The target was 3-dehydroquinate dehydratase from the Terrabacteria group.

Target sequence: MKIAIIHGPNLNMLGKRSKEHYGILTLDEICDMIIEKFPSVDFIFFQSNHEGQIIDFIQDVYVDGLVINAGAYTHTSIAIRDALEILTIPKIEVHLSNIYLREPFRHTNYIKDVVLKTFYGEKELSYLKGIQFLVEKIQEIK

Starting nanobody, numbered sequentially along the chain: QVQLQESGGGLVQAGGSLRLSCAASGSIDDDDAVGWYRQAPGKQREFVAISSGSFRLYAGSVKGRFTISRDNAKNTVYLQMNSLEPEDTAVYYCNVQKPSGRYWGQGTQVTVSA

Structure prediction before any mutation:
């Protein structure tokens, strides 16, 4: 079972951002935790600040399921939404913070309607819950 | 635990070529994701190339000039860099992603003179 995990802009700076919203873990520490908790899953991790690189990755990647934390592009990118919509594999969305308790401009989510479910507001636990849900969905199809 | 060692960096004139190598202390399977990243002075580390199986992706700034490849029998990842420009000057880091973990090399300096 192979799962791609995509991180959008500024998520490479985790550990130096607001600890209240994003927690204390770096992106590498979150990715290492994910590998430890799901040792039977083969993960490919990709982070980019560039919308076009994220789209190109989505178009070309060959995996059984996809996890996306698009960062700020969650609230602005119809282009990423449309790229995700083309994929027929199971997809889920993750956020570290509760975006609905933050600024009003974060309440618009262009990603949520092209994924099976969005997990948010529990920092790194959002990933663990989201990936467990995704693994179960992939296994149901098989 | 996999250790990665980059080599092949150095000083080259603009328009020149270099081939970077990344030797792994353990096996590299075909489906393992391998990649190259770079960091220029005063800048954040940025994506250059990634490969997994037949999948390849390049940063727009290097597409058509750089080629990622691997020799799994030798546990080695390569980056062929052609038509080098001064803006390619950076420390280049190898990355390997396995089910057991994510591994980084120590980096190799590439300097492109005008």
């Amino acid at each position: 079972m192979k799962i791609a995990i995509i991180h959008g802009p500024n998520l490479n700076m985790l550990g130096k951002r607001s600890k209240e919203h994003y927690g204390i873990l770096t992106l590498d520490e979150i990715c290492d935790m994910i590998i430890e908790k799901f040792p039977s899953v083969d993960f490919i991790f990709f982070q980019s600040n560039h919308e076009g690189q994220i789209i190109d990755f989505i178009q070309d990647v060959y995996v059984d399921g996809l996890v996306i934390n698009a960062g700020a592009y969650t609230h602005t990118s119809i282009a990423i939404r449309d790229a995700l919509e083309i994929l027929t594999i199971p997809k889920i969305e993750v956020h570290l913070s509760n975006i609905y308790l933050r600024e009003p401009f974060r309440h618009t989510n262009y990603i949520k309607d092209v994924v099976l479910k969005t997990f948010y507001g529990e920092k790194e636990l959002s990933y663990l819950k989201g990936i467990q849900f995704l693994v179960e969905k992939i296994q149901e199809i098989k | 635990q996999v250790q990665l060692q980059e080599s092949g960096g150095g000083l080259v004139q603009a328009g020149g070529s270099l081939r970077l190598s990344c030797a792994a202390s353990g096996s590299i399977d075909d489906d393992d994701a391998v990649g190259w990243y770079r960091q220029a002075p005063g800048k954040q580390r940025e994506f250059v190339a990634i490969s997994s199986g037949s999948f390849r992706l390049y940063a727009g700034s290097v597409k058509g000039r750089f080629t990622i490849s691997r020799d799994n029998a030798k546990n080695t990842v390569y980056l062929q860099m052609n038509s080098l420009e001064p803006e390619d000057t950076a420390v280049y880091y190898c990355n390997v992603q396995k089910p057991s973990g994510r591994y980084w090399g120590q980096g190799t300096q590439v300097t492109v003179s005008a």

All effects on binding were judged from computed structures of the complex, and none was measured.

## Step 1: Tyrosine at 102

The first substitution was R to Y at position 102, in the binder's CDR3 loop. R102 formed a salt bridge with target D28 and lay against target C31, I35 and F45. Computed binding went down, and the starting design remained the running best. The variant could not be placed reliably, but the lost charge was a plausible cause: tyrosine can cover a nonpolar patch but cannot replace an ion pair.

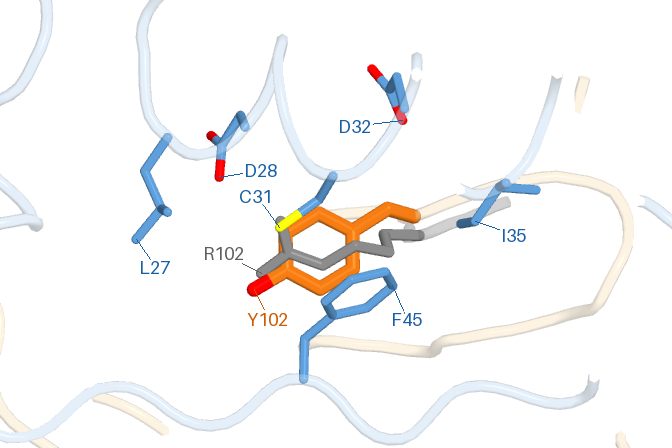
R to Y at position 102, with the old side chain gray, the new one orange and target residues, including D28, C31, I35 and F45, blue. These views use one predicted model apiece and draw its polar contacts as dashes; only those that persist from model to model count as bonds in the text.

## Step 2: Arginine at 101

G to R at position 101 replaced a CDR3 glycine that only grazed target I35. The calculation disfavored it and gave no dependable structure. The loop may have needed glycine's backbone freedom, or lacked room for a long side chain.

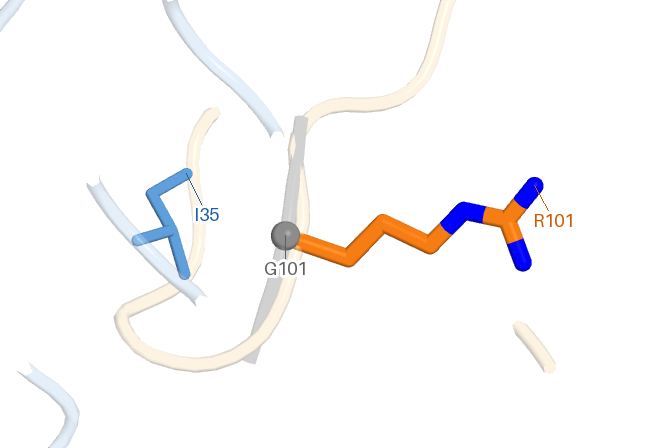
G to R at position 101, beside target I35.

## Step 3: Proline at 102

R to P at position 102 removed the arginine that reached target D28 and the C31, I35 and F45 patch. By the model, this variant was far less likely to bind. Its contacts were uncertain, but proline lacks arginine's charge and reach, and its ring may also have distorted the backbone.

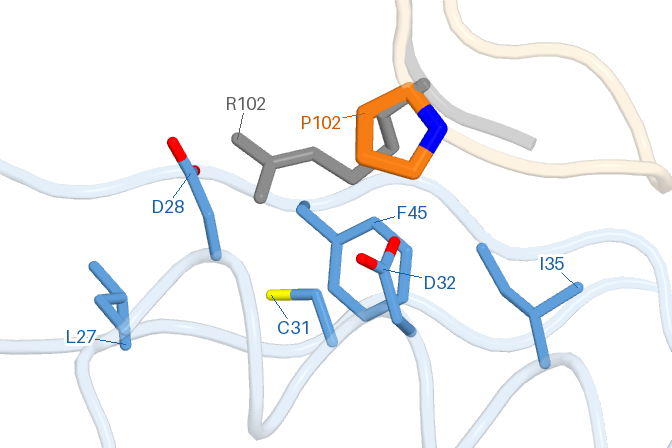
R to P at position 102, with target D28, C31, I35 and F45.

## Step 4: Aspartate at 59, isoleucine at 102

This step combined A to D at position 59, in CDR2, with R to I at position 102. A59 had brushed target Q53, while R102 paired with target D28 and covered the adjoining nonpolar patch. The pair was predicted to destabilize the complex. No trustworthy arrangement emerged, and this step alone could not apportion the loss.

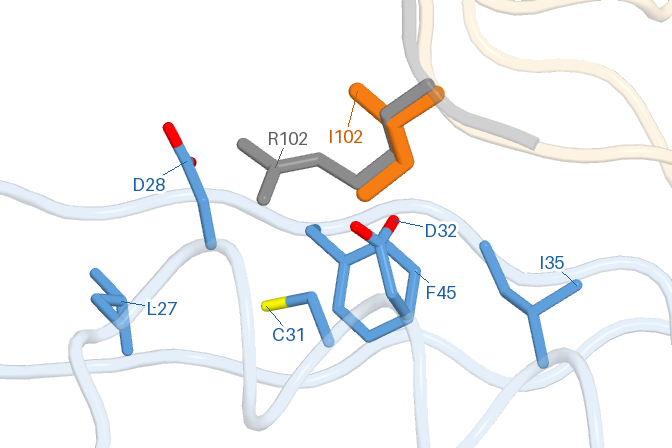
R to I at position 102, one of the paired substitutions, near target D28, I35 and F45.

## Step 5: Isoleucine at 102

R to I at position 102 was then made alone, replacing the same partner of target D28, C31, I35 and F45. Computed binding fell, so this substitution was costly even without D59. Although the new contacts were unresolved, the result suggested that hydrophobic bulk could not stand in for a long, positive side chain.

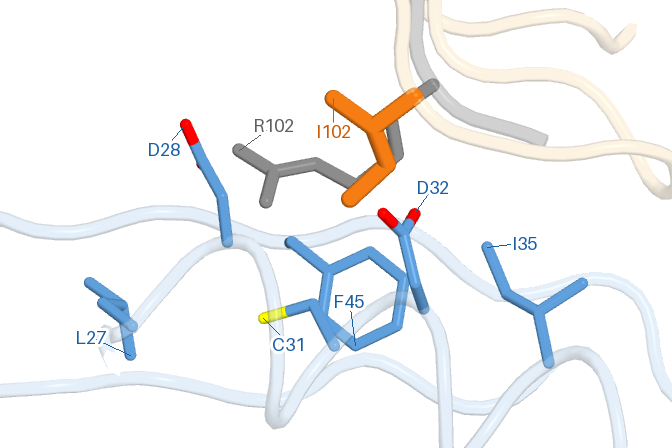
R to I at position 102, facing target D28, C31, I35 and F45.

## Step 6: Serine at 33

A to S at position 33 added a hydroxyl to a CDR1 residue resting on target I44. The calculation strongly disfavored the change and did not settle on a binding geometry. A hydroxyl pressed against isoleucine would probably give up water without gaining a hydrogen bond in return.

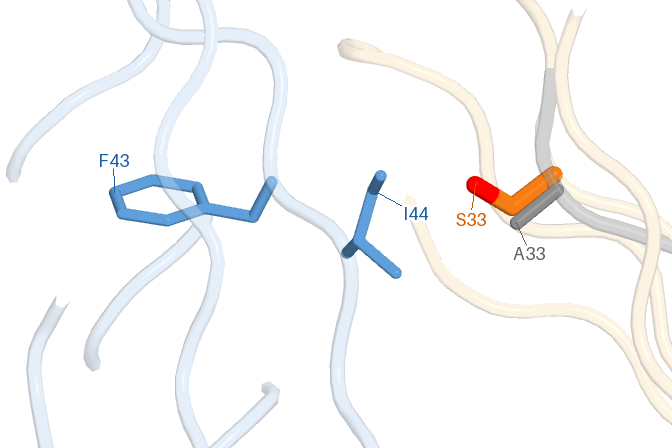
A to S at position 33, next to target F43 and I44.

## Step 7: Tyrosine at 50

Binder I50, in CDR2, also leaned on target I44. With I to Y at position 50, computed binding dropped sharply. No reliable complex was obtained, but the longer, rigid ring and its polar tip may have fitted poorly in a space suited to an aliphatic group.

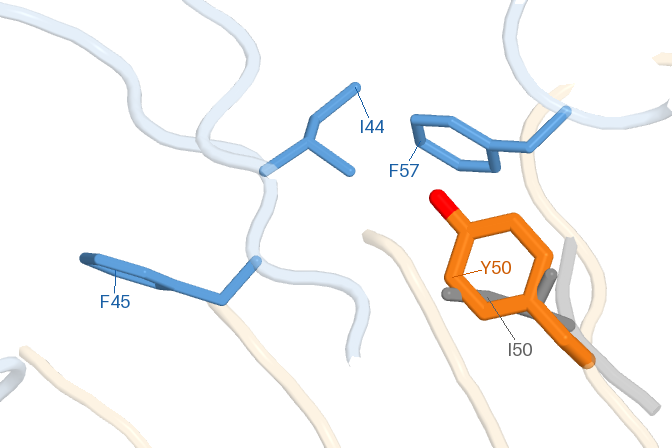
I to Y at position 50, with target I44, F45 and F57.

## Step 8: Leucine at 101

G to L at position 101 put a nonpolar side chain where glycine had made only glancing contact with target I35. The model rated the variant less likely to bind and left its placement uncertain. Since both arginine and leucine were disfavored here, size or backbone geometry seemed a likelier cause than charge.

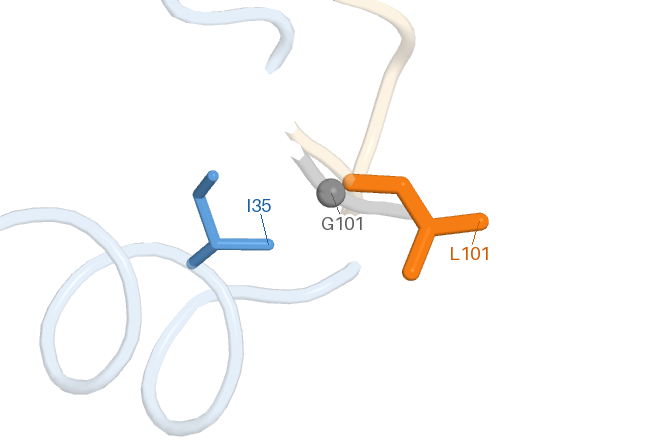
G to L at position 101, near target I35.

## Step 9: Arginine at 97

Q to R at position 97 altered a CDR3 residue that lay against target F45 and hydrogen-bonded to its backbone. It was predicted to destabilize the complex greatly, leaving the starting design as the running best. The new contacts could not be assigned, though arginine may have been too long and too highly charged for this site.

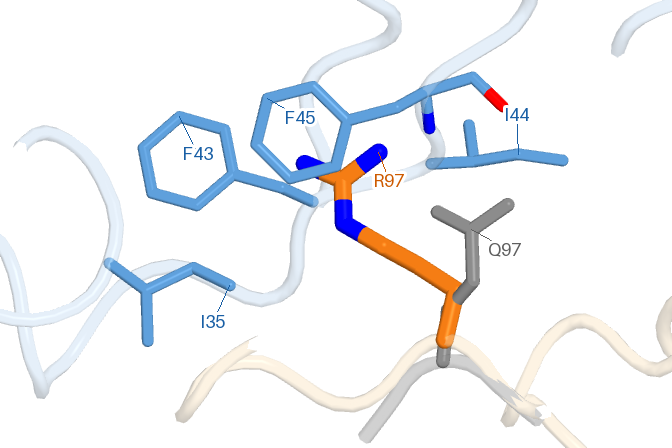
Q to R at position 97, overlaid on the earlier design's pose beside target I35, I44 and F45.

## Step 10: Asparagine at 31

D to N at position 31 neutralized a CDR1 residue whose backbone hydrogen-bonded to target K2. The calculation favored the variant, which became the running best. N31 kept the same bond, so the contacts did not explain the gain. Removing a negative charge may have eased repulsion from nearby target D42.

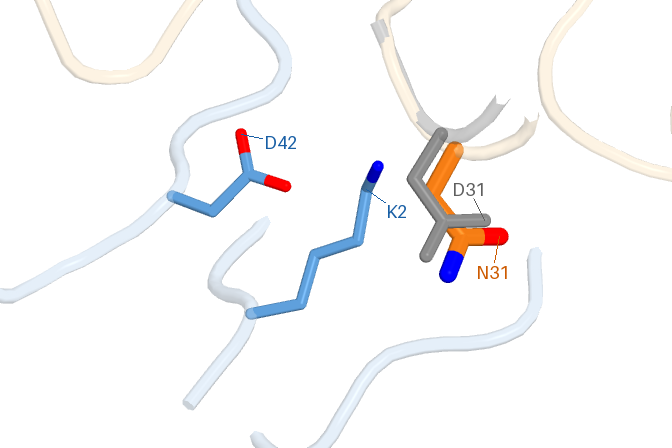
D to N at position 31, with target K2 and D42.

## Step 11: Arginine at 31, phenylalanine at 57

N to R at position 31 came together with L to F at position 57, in CDR2. N31 had its backbone bond to target K2, and L57 sat against target F46, D56 and F57. Computed binding went down steeply, and the pair was discarded.

R31 formed a salt bridge with target D42 in place of the K2 bond, while binder F57 kept leucine's contacts and added target Q53 and D60. Target I44 gained binder S52 and F55 as neighbors but lost A33, and binder P99 parted from target D42. The rearrangement may have cost more than the added contacts returned, though neither substitution could be singled out.

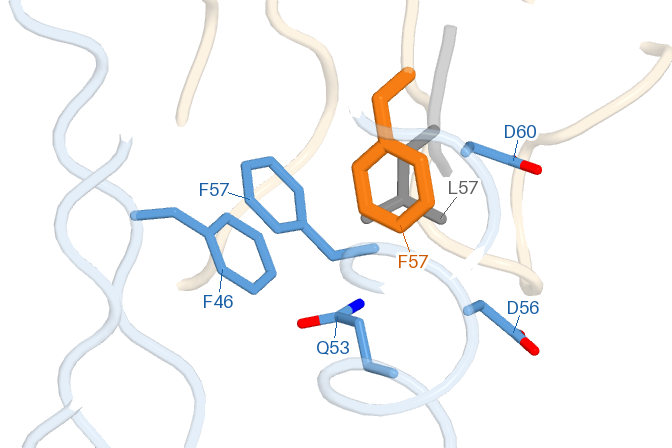
L to F at position 57, among target F46, Q53, D56, F57 and D60.

## Step 12: Arginine at 97, with N31

Q to R at position 97 was repeated on the running best, now carrying N31, and again removed the glutamine that touched target F45 and bonded to its backbone. The variant was much less likely to bind, by the model, and was set aside. Its geometry was again uncertain, consistent with arginine fitting poorly here in either background.

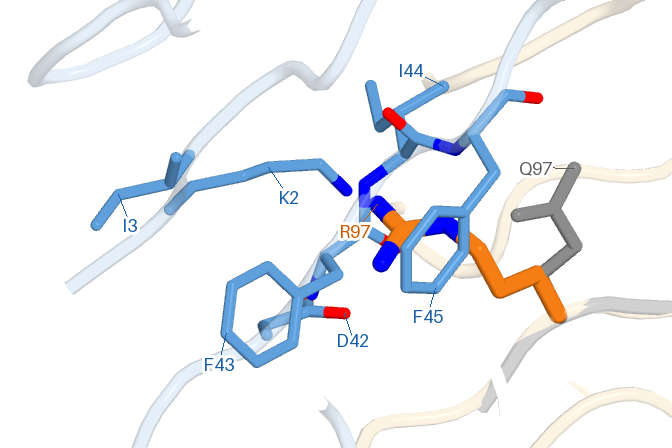
Q to R at position 97, superimposed on the earlier design's pose near target F43, I44 and F45.

## Step 13: Lysine at 99

P to K at position 99 replaced a CDR3 proline that rested against target D42. This was predicted to stabilize the complex, and K99 joined N31 in the running best. Lysine touched both V41 and D42 of the target. Its positive charge probably suited the acidic D42, and removing proline may also have let the loop adjust.

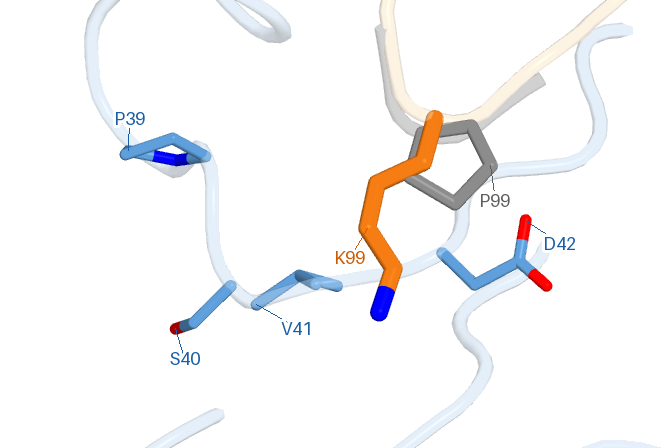
P to K at position 99, alongside target P39, S40, V41 and D42.

## Step 14: Glycine at 100, tyrosine at 102

S to G at position 100 was paired with R to Y at position 102. S100 had scarcely reached target I35, whereas R102 bridged to target D28 and covered target C31, I35 and F45. The combination was heavily disfavored by the calculation and was not kept.

G100 made a main-chain hydrogen bond with the backbone of target P39. Y102 preserved the nonpolar contacts but offered D28 only a hydrogen bond, while binder R45 took up a salt bridge with that aspartate. Binder K99 lost contact with target V41, and binder D32 came close to the similarly charged target D42. Losing R102 probably contributed, as in step 1, but the glycine's share was unknown.

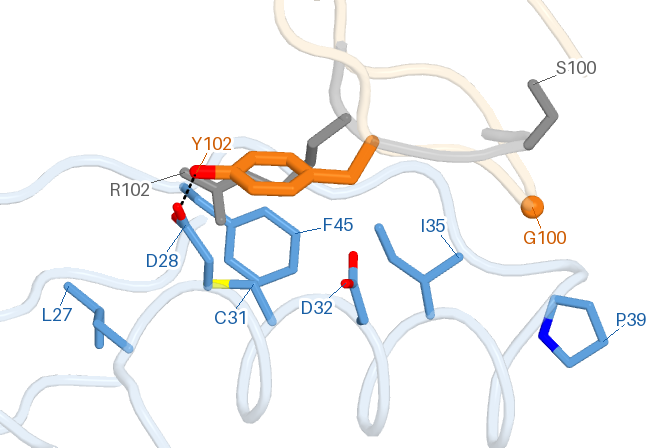
S to G at position 100 and R to Y at position 102, with target D28, I35, P39 and F45.

## Step 15: Phenylalanine at 57, valine at 97

L to F at position 57 was combined with Q to V at position 97. L57 had contacted target F46, D56 and F57, and Q97 had both touched and hydrogen-bonded to target F45. Computed binding went up, and both substitutions entered the running best.

Binder F57 extended its contacts to target Q53 and D60, while V97 stayed against F45 without the hydrogen bond. Binder N31 traded its backbone bond to target K2 for a side-chain bond and close packing. Binder Q44 and I50 lost touch with target M13 and I44, respectively, and binder D32 approached target D42. A better nonpolar fit to the target's aromatic residues was a plausible explanation, but neither substitution was tested alone.

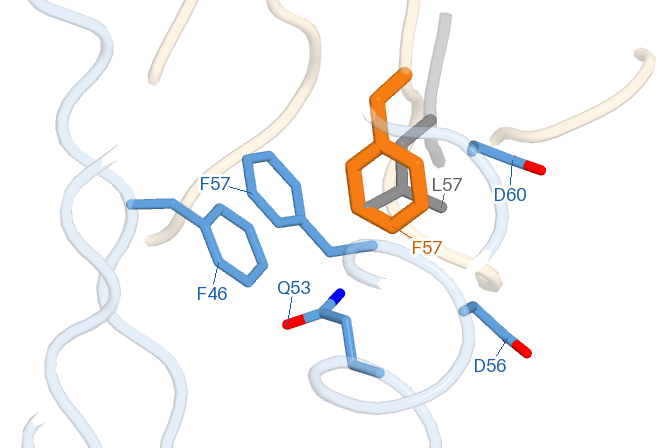
L to F at position 57, set against target F46, Q53, D56, F57 and D60.

## Step 16: Tryptophan at 52

S to W at position 52 enlarged a CDR2 residue that touched target I44 and hydrogen-bonded to target K2 through both backbone and side chain. The model predicted severe destabilization of the complex, so the running best stood. No dependable structure resulted, but tryptophan lacks serine's hydroxyl and probably crowded the site.

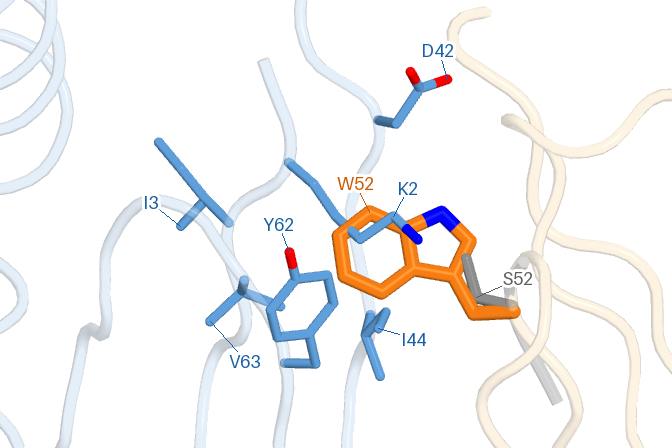
S to W at position 52, overlaid on the earlier design's pose near target K2, I44 and Y62.

## What the predictions favored

The best design carried D to N at position 31, L to F at position 57, Q to V at position 97 and P to K at position 99. By the model, it was far more likely to bind than the starting nanobody, and its interface was predicted with confidence.

Final sequence: QVQLQESGGGLVQAGGSLRLSCAASGSIDDNDAVGWYRQAPGKQREFVAISSGSFRFYAGSVKGRFTISRDNAKNTVYLQMNSLEPEDTAVYYCNVVKKSGRYWGQGTQVTVSA

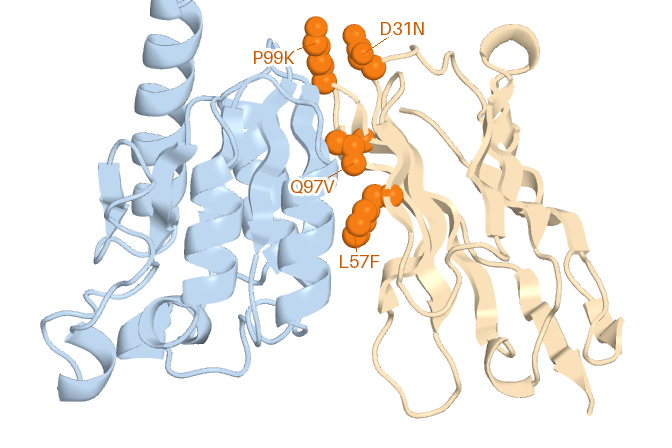
The final complex, with the target pale blue, the binder pale orange and the side chains that differ from the start as orange spheres.

The predictions favored a binder that covered the target's I44, F45 and F46 strand and the neighboring helix with mostly nonpolar side chains. Binder V97 met target F45, framework F47 met target F46, and binder F55 and F57 spanned strand and helix. The evidence for F57 and V97 applied only to the pair.

Around this core, the favored residues were polar or positive. In the final model, binder R102 formed salt bridges with target D28 and D32 while covering C31, I35 and F45, and binder K99 paired with target D42. A neutral N31 and a small S52 supplied hydrogen bonds to target K2.

The changes to avoid, by the calculation, were uncharged replacements for R102, bulky side chains at binder positions 52 and 101, tyrosine at 50, serine at 33 and arginine at 97.